The starting design is an 89-residue minibinder that uses three helices to hold a largely nonpolar surface on its target, a bacteriophage CI repressor helix-turn-helix domain protein from Stappiaceae.

Target sequence: MARLATFFRKRYPTGTAAQVADDLGVSLRTVEGWLGSTPSAPRAAHLVTAIWVYGPEFLSVLLPETPGWLSEAARNAQREKALQDIAELQRMLDQ

Starting design: SEEELKEYVSATKKVFIEFAGLSDEDASVIAEGAGLLAYKKANGEVGGLDELQKRLVKIVDKLESSDDLSEEEREELHRQIREVIKEAS

In silico complex, binder last:
Amino acid sequence: MARLATFFRKRYPTGTAAQVADDLGVSLRTVEGWLGSTPSAPRAAHLVTAIWVYGPEFLSVLLPETPGWLSEAARNAQREKALQDIAELQRMLDQ
Amino acid sequence: SEEELKEYVSATKKVFIEFAGLSDEDASVIAEGAGLLAYKKANGEVGGLDELQKRLVKIVDKLESSDDLSEEEREELHRQIREVIKEAS
Repeated sequence: MARLATFFRKRYPTGTAAQVADDLGVSLRTVEGWLGSTPSAPRAAHLVTAIWVYGPEFLSVLLPETPGWLSEAARNAQREKALQDIAELQRMLDQ
Repeated sequence: SEEELKEYVSATKKVFIEFAGLSDEDASVIAEGAGLLAYKKANGEVGGLDELQKRLVKIVDKLESSDDLSEEEREELHRQIREVIKEAS
């Protein structure tokens, strides 16, 4: 459970629950339950969605060890997201 | 590759067992579907995957939502997951 919260907080340092709820199409209360001091276990359906939305990075953070290929895929996904974030920031600045 | 897909499915199965507490049988079948779809998305495949993903989520929700599923009902849901896998392949 700590690894799940670590992933979400690393990805969204502020507004964590609201942004995750939006990403996954679940209620804010549901995500708050995952992030709470006595965390709720996620449902499998929510994990299926998270794996789809977040990709290999999600698996690599949740599991203590992953095969080298999967770790590399996770790093590539992080790089791609960073580039997308930069492009979005540029578009906002050019408005 | 086929090796990369197997690793993705294996990692996915571990997540279902550890975080959602699924049985080995349920986790295995679900992970084959969830892992395949996520793997294809990660490799840039498009066209119909969103619909298959939505179907998979609904099936998994049914599997998880009822403690009184008969063995027959559970196997039917597994069959439905395997149909998603077939359509994605």

Structures and outcomes alike are computed: each verdict rests on a predicted interface, with no assay behind it.

Binder helix 1 lays Y8, V15, F16 and F19 along a hydrophobic stretch that includes target L47, I51, L59, L62 and W69. Helices 2 and 3 gather around target V48 and W52, and helix 3 also makes polar contacts at target R43, A44 and A45. Each design below changes binder residues in the best design so far and is judged against it.

The first design combines F16V and V57Y. In helix 1, F16 rests against target L47, V48 and I51, while V57 in helix 3 touches target V48. Predicted affinity shows no real departure from the starting design, which is retained. Of the ring's partners, V16 keeps only target L47, and Y57 shifts to target A45. New contacts from binder A11 and T12 to target L59 and I51 may offset the lost packing.

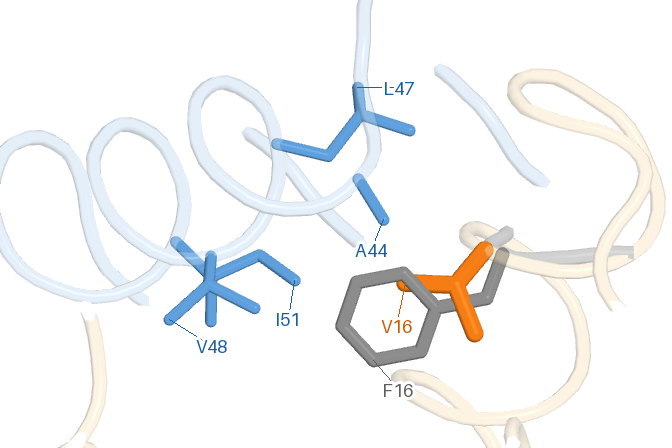
F16V beside target A44, L47, V48 and I51, with the old side chain in gray, the new one in orange and target residues in blue. Each close-up shows one of several predicted models, with close polar atoms joined by dashes; a bond that most other predictions lack is treated as absent in the text.

The next design pairs Y39L in helix 2 with D61W in helix 3. Y39 lies against target W69, and D61 forms a salt bridge with target R43. On the matter of these changes, modelled binding is essentially unaffected, and neither is kept. L39 still reaches target W69, while W61 spreads over target R43, A45 and H46, perhaps making up in surface contact for the missing charge pair.

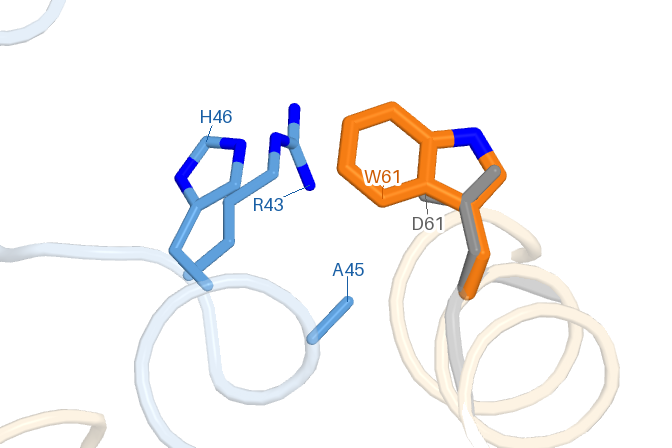
D61W with target R43, A45 and H46.

A11L enlarges a helix 1 side chain that only grazes target L59, L63 and L70. With this change, the binder is predicted to end up binding better, so A11L is carried forward. L11 settles against target L63 and P67, and binder E64 gains a salt bridge to target R43. Leucine probably fills nonpolar space that alanine's methyl group leaves open.

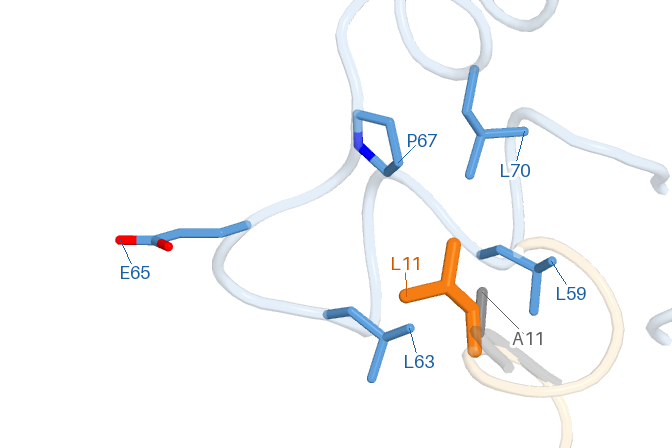
A11L with target L59, L63, E65, P67 and L70.

D61R reverses the charge of the aspartate paired with target R43. The change probably leaves the modelled binder holding the target about as tightly, and it is set aside. R61 merely brushes target A45. Binder S65 loses its hydrogen bond to target R43, while binder E64 gains one through its backbone. As with D61W, the salt bridge from position 61 appears dispensable.

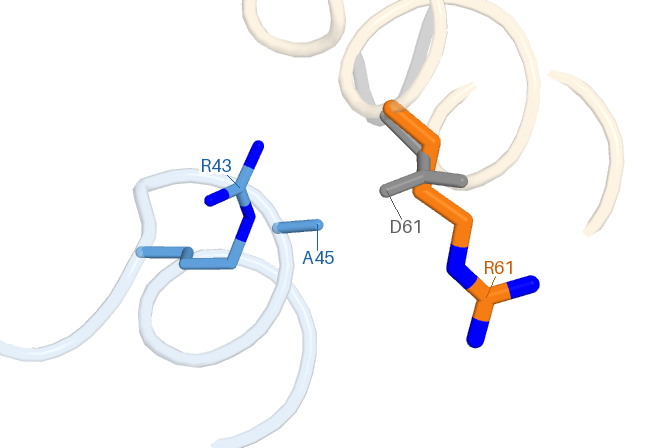
D61R with target R43 and A45.

L11F and F16D both alter helix 1, where L11 meets target L63 and P67 and F16 covers target L47, V48 and I51. The pair seems to hurt predicted binding severely and is dropped. F11 still finds target L59 and L63, but D16 makes no lasting contact. A carboxylate is costly to bury against hydrocarbon, making F16D the likelier cause, although neither change is tested alone.

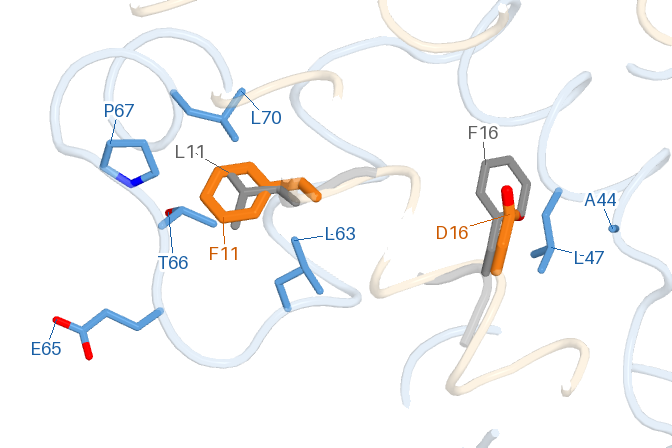
L11F and F16D with target A44, L47, L63, P67 and L70.

E64L replaces a helix 3 glutamate that lies against target R43 and A44, pairs with the arginine's charge and hydrogen bonds to the backbone of target A44 and A45. Predicted affinity declines from the best design so far, so E64 stays. L64 touches only target A44, and binder V15 and Q53 also lose contacts. The likely reason is that leucine's side chain can neither accept hydrogen bonds nor form a salt bridge.

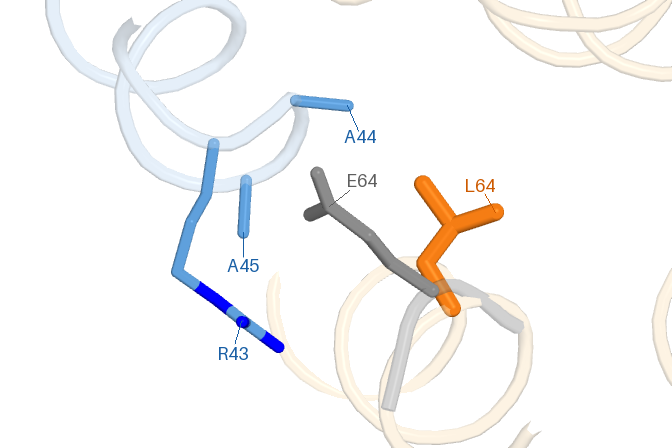
E64L with target R43, A44 and A45.

E64W puts a large aromatic ring in place of the same glutamate, with its links to target R43, A44 and A45. Here computed binding suffers, and the change is discarded. W64 leans on target R43 and A44 but reproduces none of the glutamate's polar bonds, and binder S65 loses its bond to target R43. Bulk apparently cannot stand in for the carboxylate.

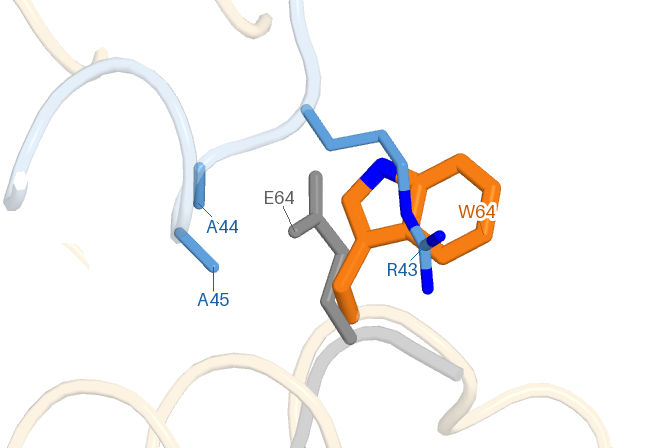
E64W with target R43, A44 and A45.

E4Q and F19Y sit at opposite ends of helix 1. E4 touches target W69, and F19 now nestles among target M1, L4 and L62. As for this pair, the binder is expected to bind better, and both changes are kept. The packing partners stay the same, while Y19 adds a hydrogen bond to the backbone of target L62. Tyrosine's hydroxyl is a plausible source of the gain, though removing the charge at position 4 may also contribute.

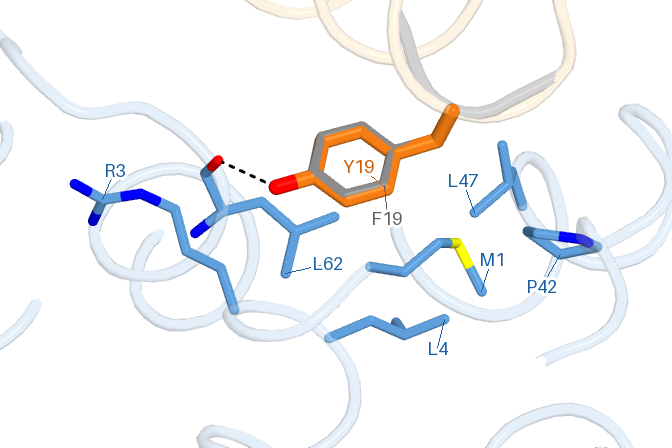
F19Y with target M1, R3, L4, P42, L47 and L62.

Y8N and E18V also fall in helix 1. Y8 is surrounded by target P56, L59, W69 and L70, whereas E18 only skims target L63. By prediction, these changes leave the binder holding the target less tightly, and both are dropped. N8 hardly reaches target L59 and W69, and V18 has no stable partner. Losing the ring from a hydrophobic pocket is the more probable cause, though the two effects are not separated.

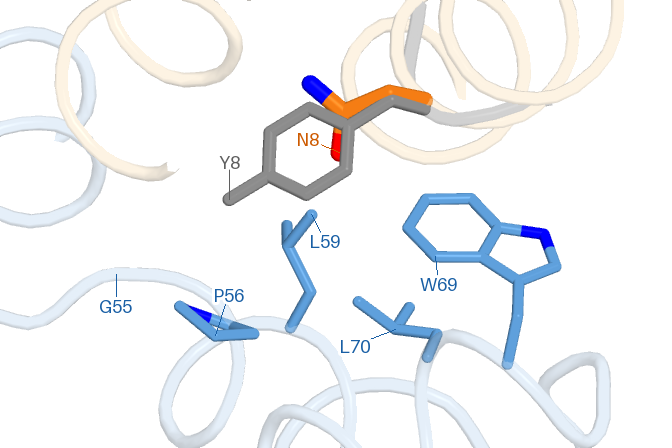
Y8N with target G55, P56, L59, W69 and L70.

Y19M and E64G alter residues that bond to the target's backbone, Y19 at target L62 and E64 at target A44 and A45. The combination seems to hurt modelled binding and is not kept. M19 retains the ring's neighbors and adds target P42 and L47, while G64 scarcely meets target R43. Both positions lose their hydrogen bonds, and the wider reach of methionine apparently does not repay the combined cost.

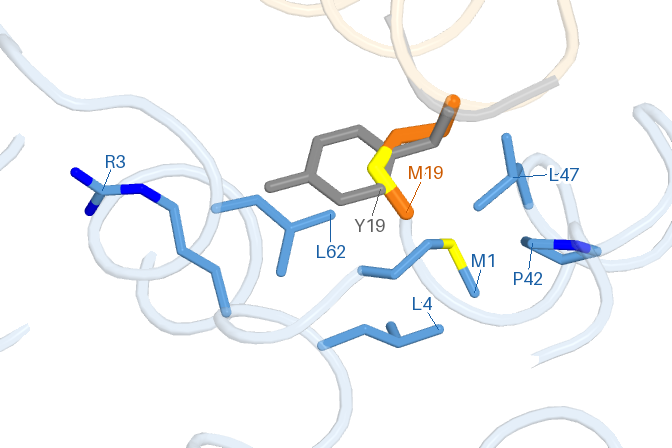
Y19M with target M1, R3, L4, P42, L47 and L62.

V57F and V60I enlarge neighboring valines on helix 3. V57 touches target V48, and V60 sits over target A44, A45 and V48. Computed affinity stays about level with the best design so far, so the valines remain. I60 keeps the same partners, F57 turns to target A45, and binder Q53 and L56 lose their hold on target V48. The extra volume seems to redistribute contact without improving it.

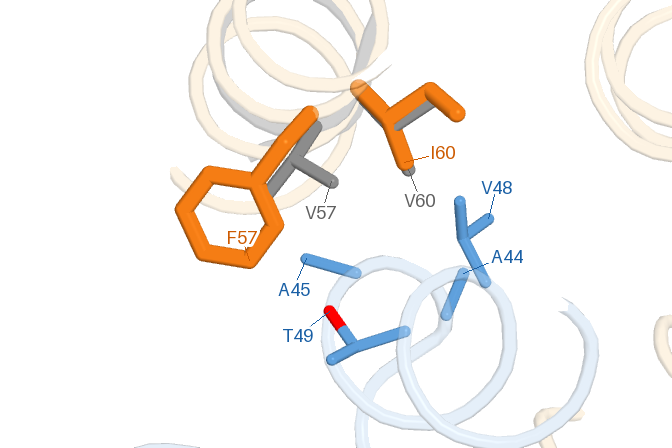
V60I and V57F with target A44, A45, V48 and T49.

Y19V comes with Q53F. Y19 contacts target M1 and L4 and bonds to target L62, while Q53 in helix 3 touches target W52 and bonds to the backbone of target V48. With this pair, predicted binding suffers greatly, and neither is adopted. V19 trades the tyrosine's partners for target P42 and L47, and F53 lies along target V48, T49 and W52. Each change removes hydrogen bonding to the target's backbone, so both may contribute.

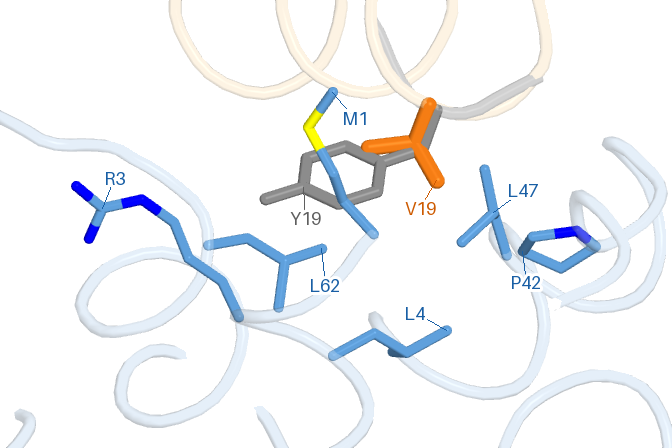
Y19V with target M1, R3, L4, P42, L47 and L62.

E2R and Q4M lie at the start of helix 1, where E2 has no consistent target contact and Q4 rests on target W69. As for these changes, the binder ends up with better predicted binding, and both are carried forward. R2 likewise has no steady partner and M4 still meets target W69, so the contacts do not explain the gain. Methionine may suit the indole ring better, but an indirect effect of R2 is also possible.

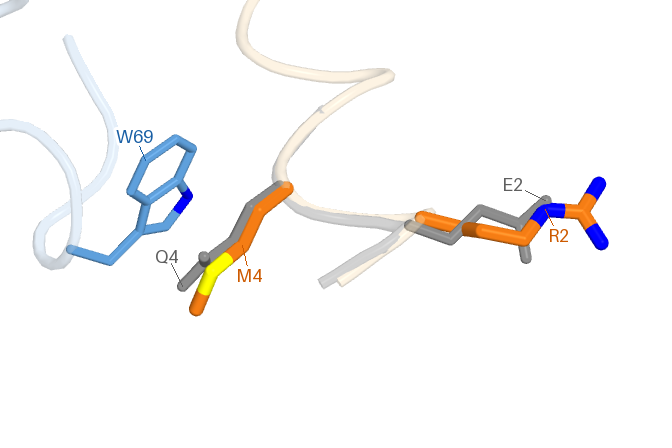
Q4M and E2R with target W69.

Y8F and K41R are conservative changes. Y8 sits among target P56, L59, W69 and L70, and K41 in helix 2 lies along target W52 and bonds to its backbone. The pair probably leaves the modelled complex just as tight, and it is set aside. F8 keeps the same neighbors and adds target I51, while R41 adds a bond to the backbone of target V53. This suggests that the ring at position 8 matters more than its hydroxyl.

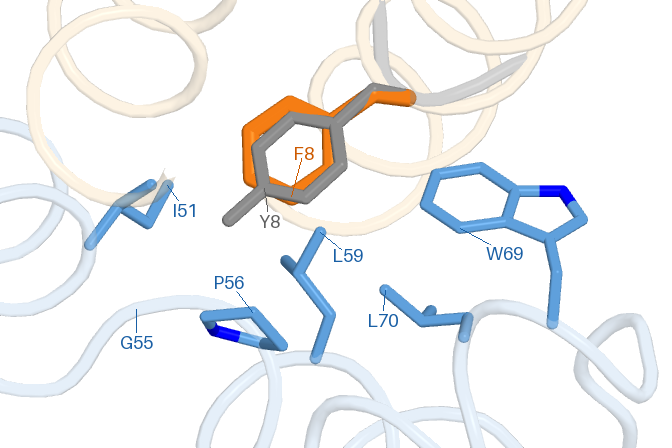
Y8F with target I51, G55, P56, L59, W69 and L70.

Y19V now appears alone, removing the tyrosine that touches target M1, L4 and L62 and bonds to the L62 backbone. It seems to hurt computed binding, so Y19 stays. V19 again contacts only target P42 and L47, probably being too short to reach the ring's partners, and it has no hydroxyl. The steeper fall alongside Q53F hints that this change carried its own cost, although the parent designs differ.

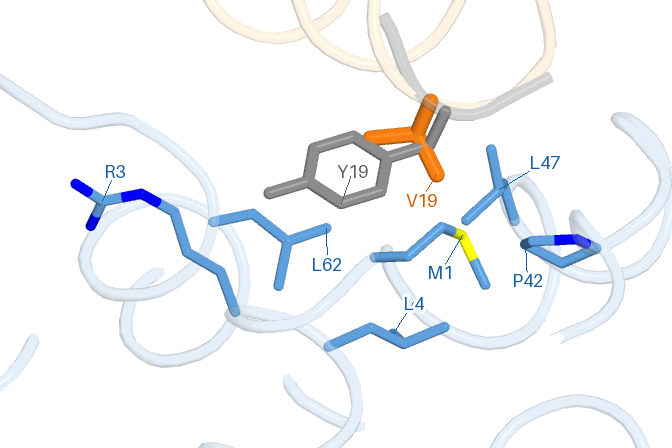
Y19V with target M1, R3, L4, P42, L47 and L62.

A20M lengthens a small residue that touches target A44 from the end of helix 1. Expected affinity falls below that of the best design so far, and alanine is retained. M20 reaches target P42, R43, A44 and L47, but binder V15, L22 and V57 lose contact with target L47, A44 and V48, respectively. The longer side chain may act as a wedge in a place that already fits closely.

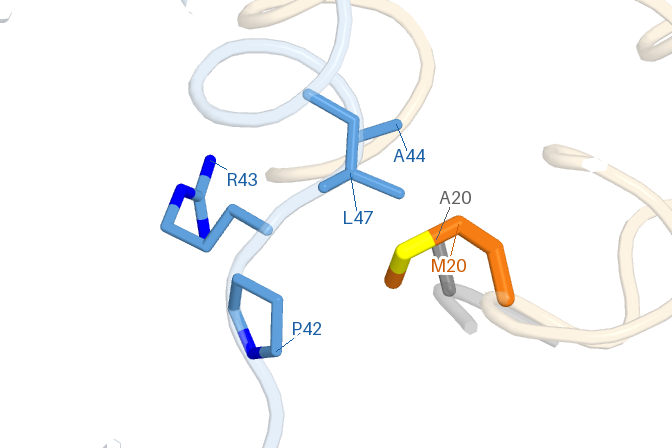
A20M with target P42, R43, A44 and L47.

K41R by itself replaces the lysine that lies along target W52 and bonds to its backbone. On the matter of this change, predicted binding is practically unaffected, and lysine stays. R41 makes the same contacts, this time without a bond to target V53. The two long, positively charged side chains appear interchangeable here.

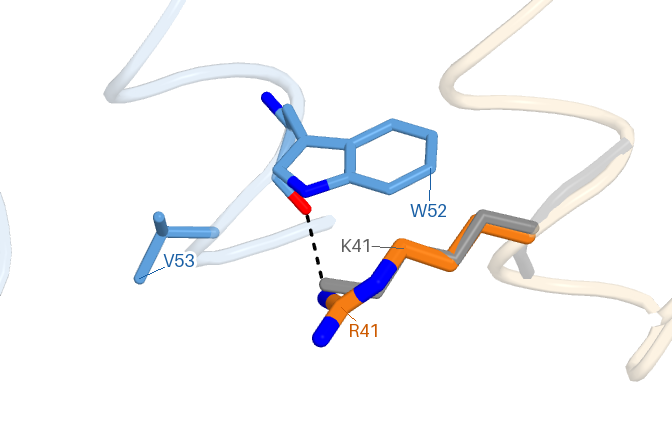
K41R with target W52 and V53.

K41W and D50M place hydrophobic side chains near target W52, which K41 both touches and hydrogen bonds to, and which D50 in helix 3 only brushes. With these changes, the binder is predicted to bind about as well as before, and neither is kept. W41 rests on target W52 without the hydrogen bond, and M50 remains peripheral. Either that bond contributes little or the new side chains compensate for it.

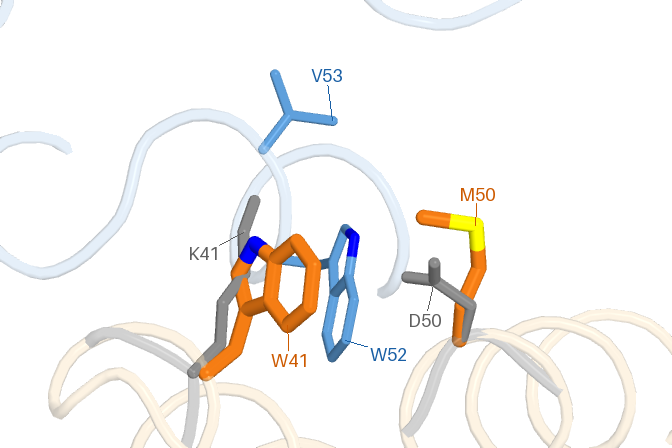
K41W and D50M with target W52 and V53.

The best design overall carries E2R, E4M (by way of E4Q), A11L and F19Y. Its predicted binding is far better than that of the starting design, and its interface is modelled with confidence.

Final design: SREMLKEYVSLTKKVFIEYAGLSDEDASVIAEGAGLLAYKKANGEVGGLDELQKRLVKIVDKLESSDDLSEEEREELHRQIREVIKEAS

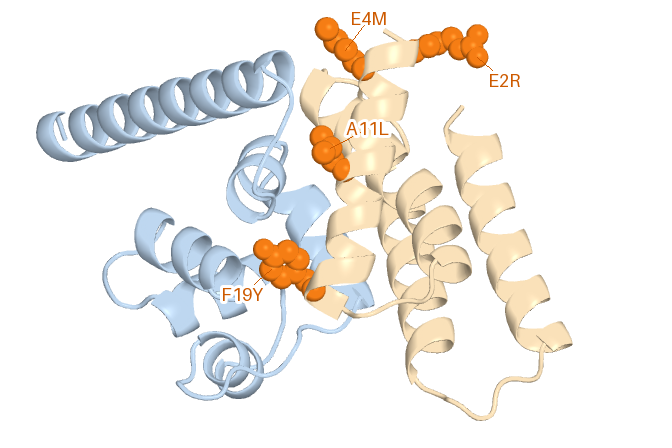
The whole final complex, with the target in pale blue, the binder in pale orange and the side chains that differ from the start as orange spheres.

Against this target, the predictions favor a well-filled hydrophobic face on binder helix 1. That means an aromatic ring at position 8 for the pocket beside target W69, leucine at 11 against target L63 and P67, and nonpolar residues at 15 and 16 near target L47. Methionine at 4 belongs to the favored design, though its effect is not separated from that of arginine at 2.

The predictions also favor side chains that hydrogen bond to the target's backbone: tyrosine at binder position 19 for target L62, glutamate at 64 for target A44 and A45 and, less certainly, glutamine at 53 for target V48. Binder positions 39, 41, 50, 57, 60 and 61 tolerate the replacements tried, mostly in pairs, with no predicted gain.

The clearest things to avoid in the binder are valine at 19, a long side chain at 20 and a hydrophobic replacement for E64. Paired changes also argue against a negative charge at 16 and a small polar residue at 8. Added bulk appears to help predicted binding where it fills a nonpolar gap and leaves the surrounding contacts intact.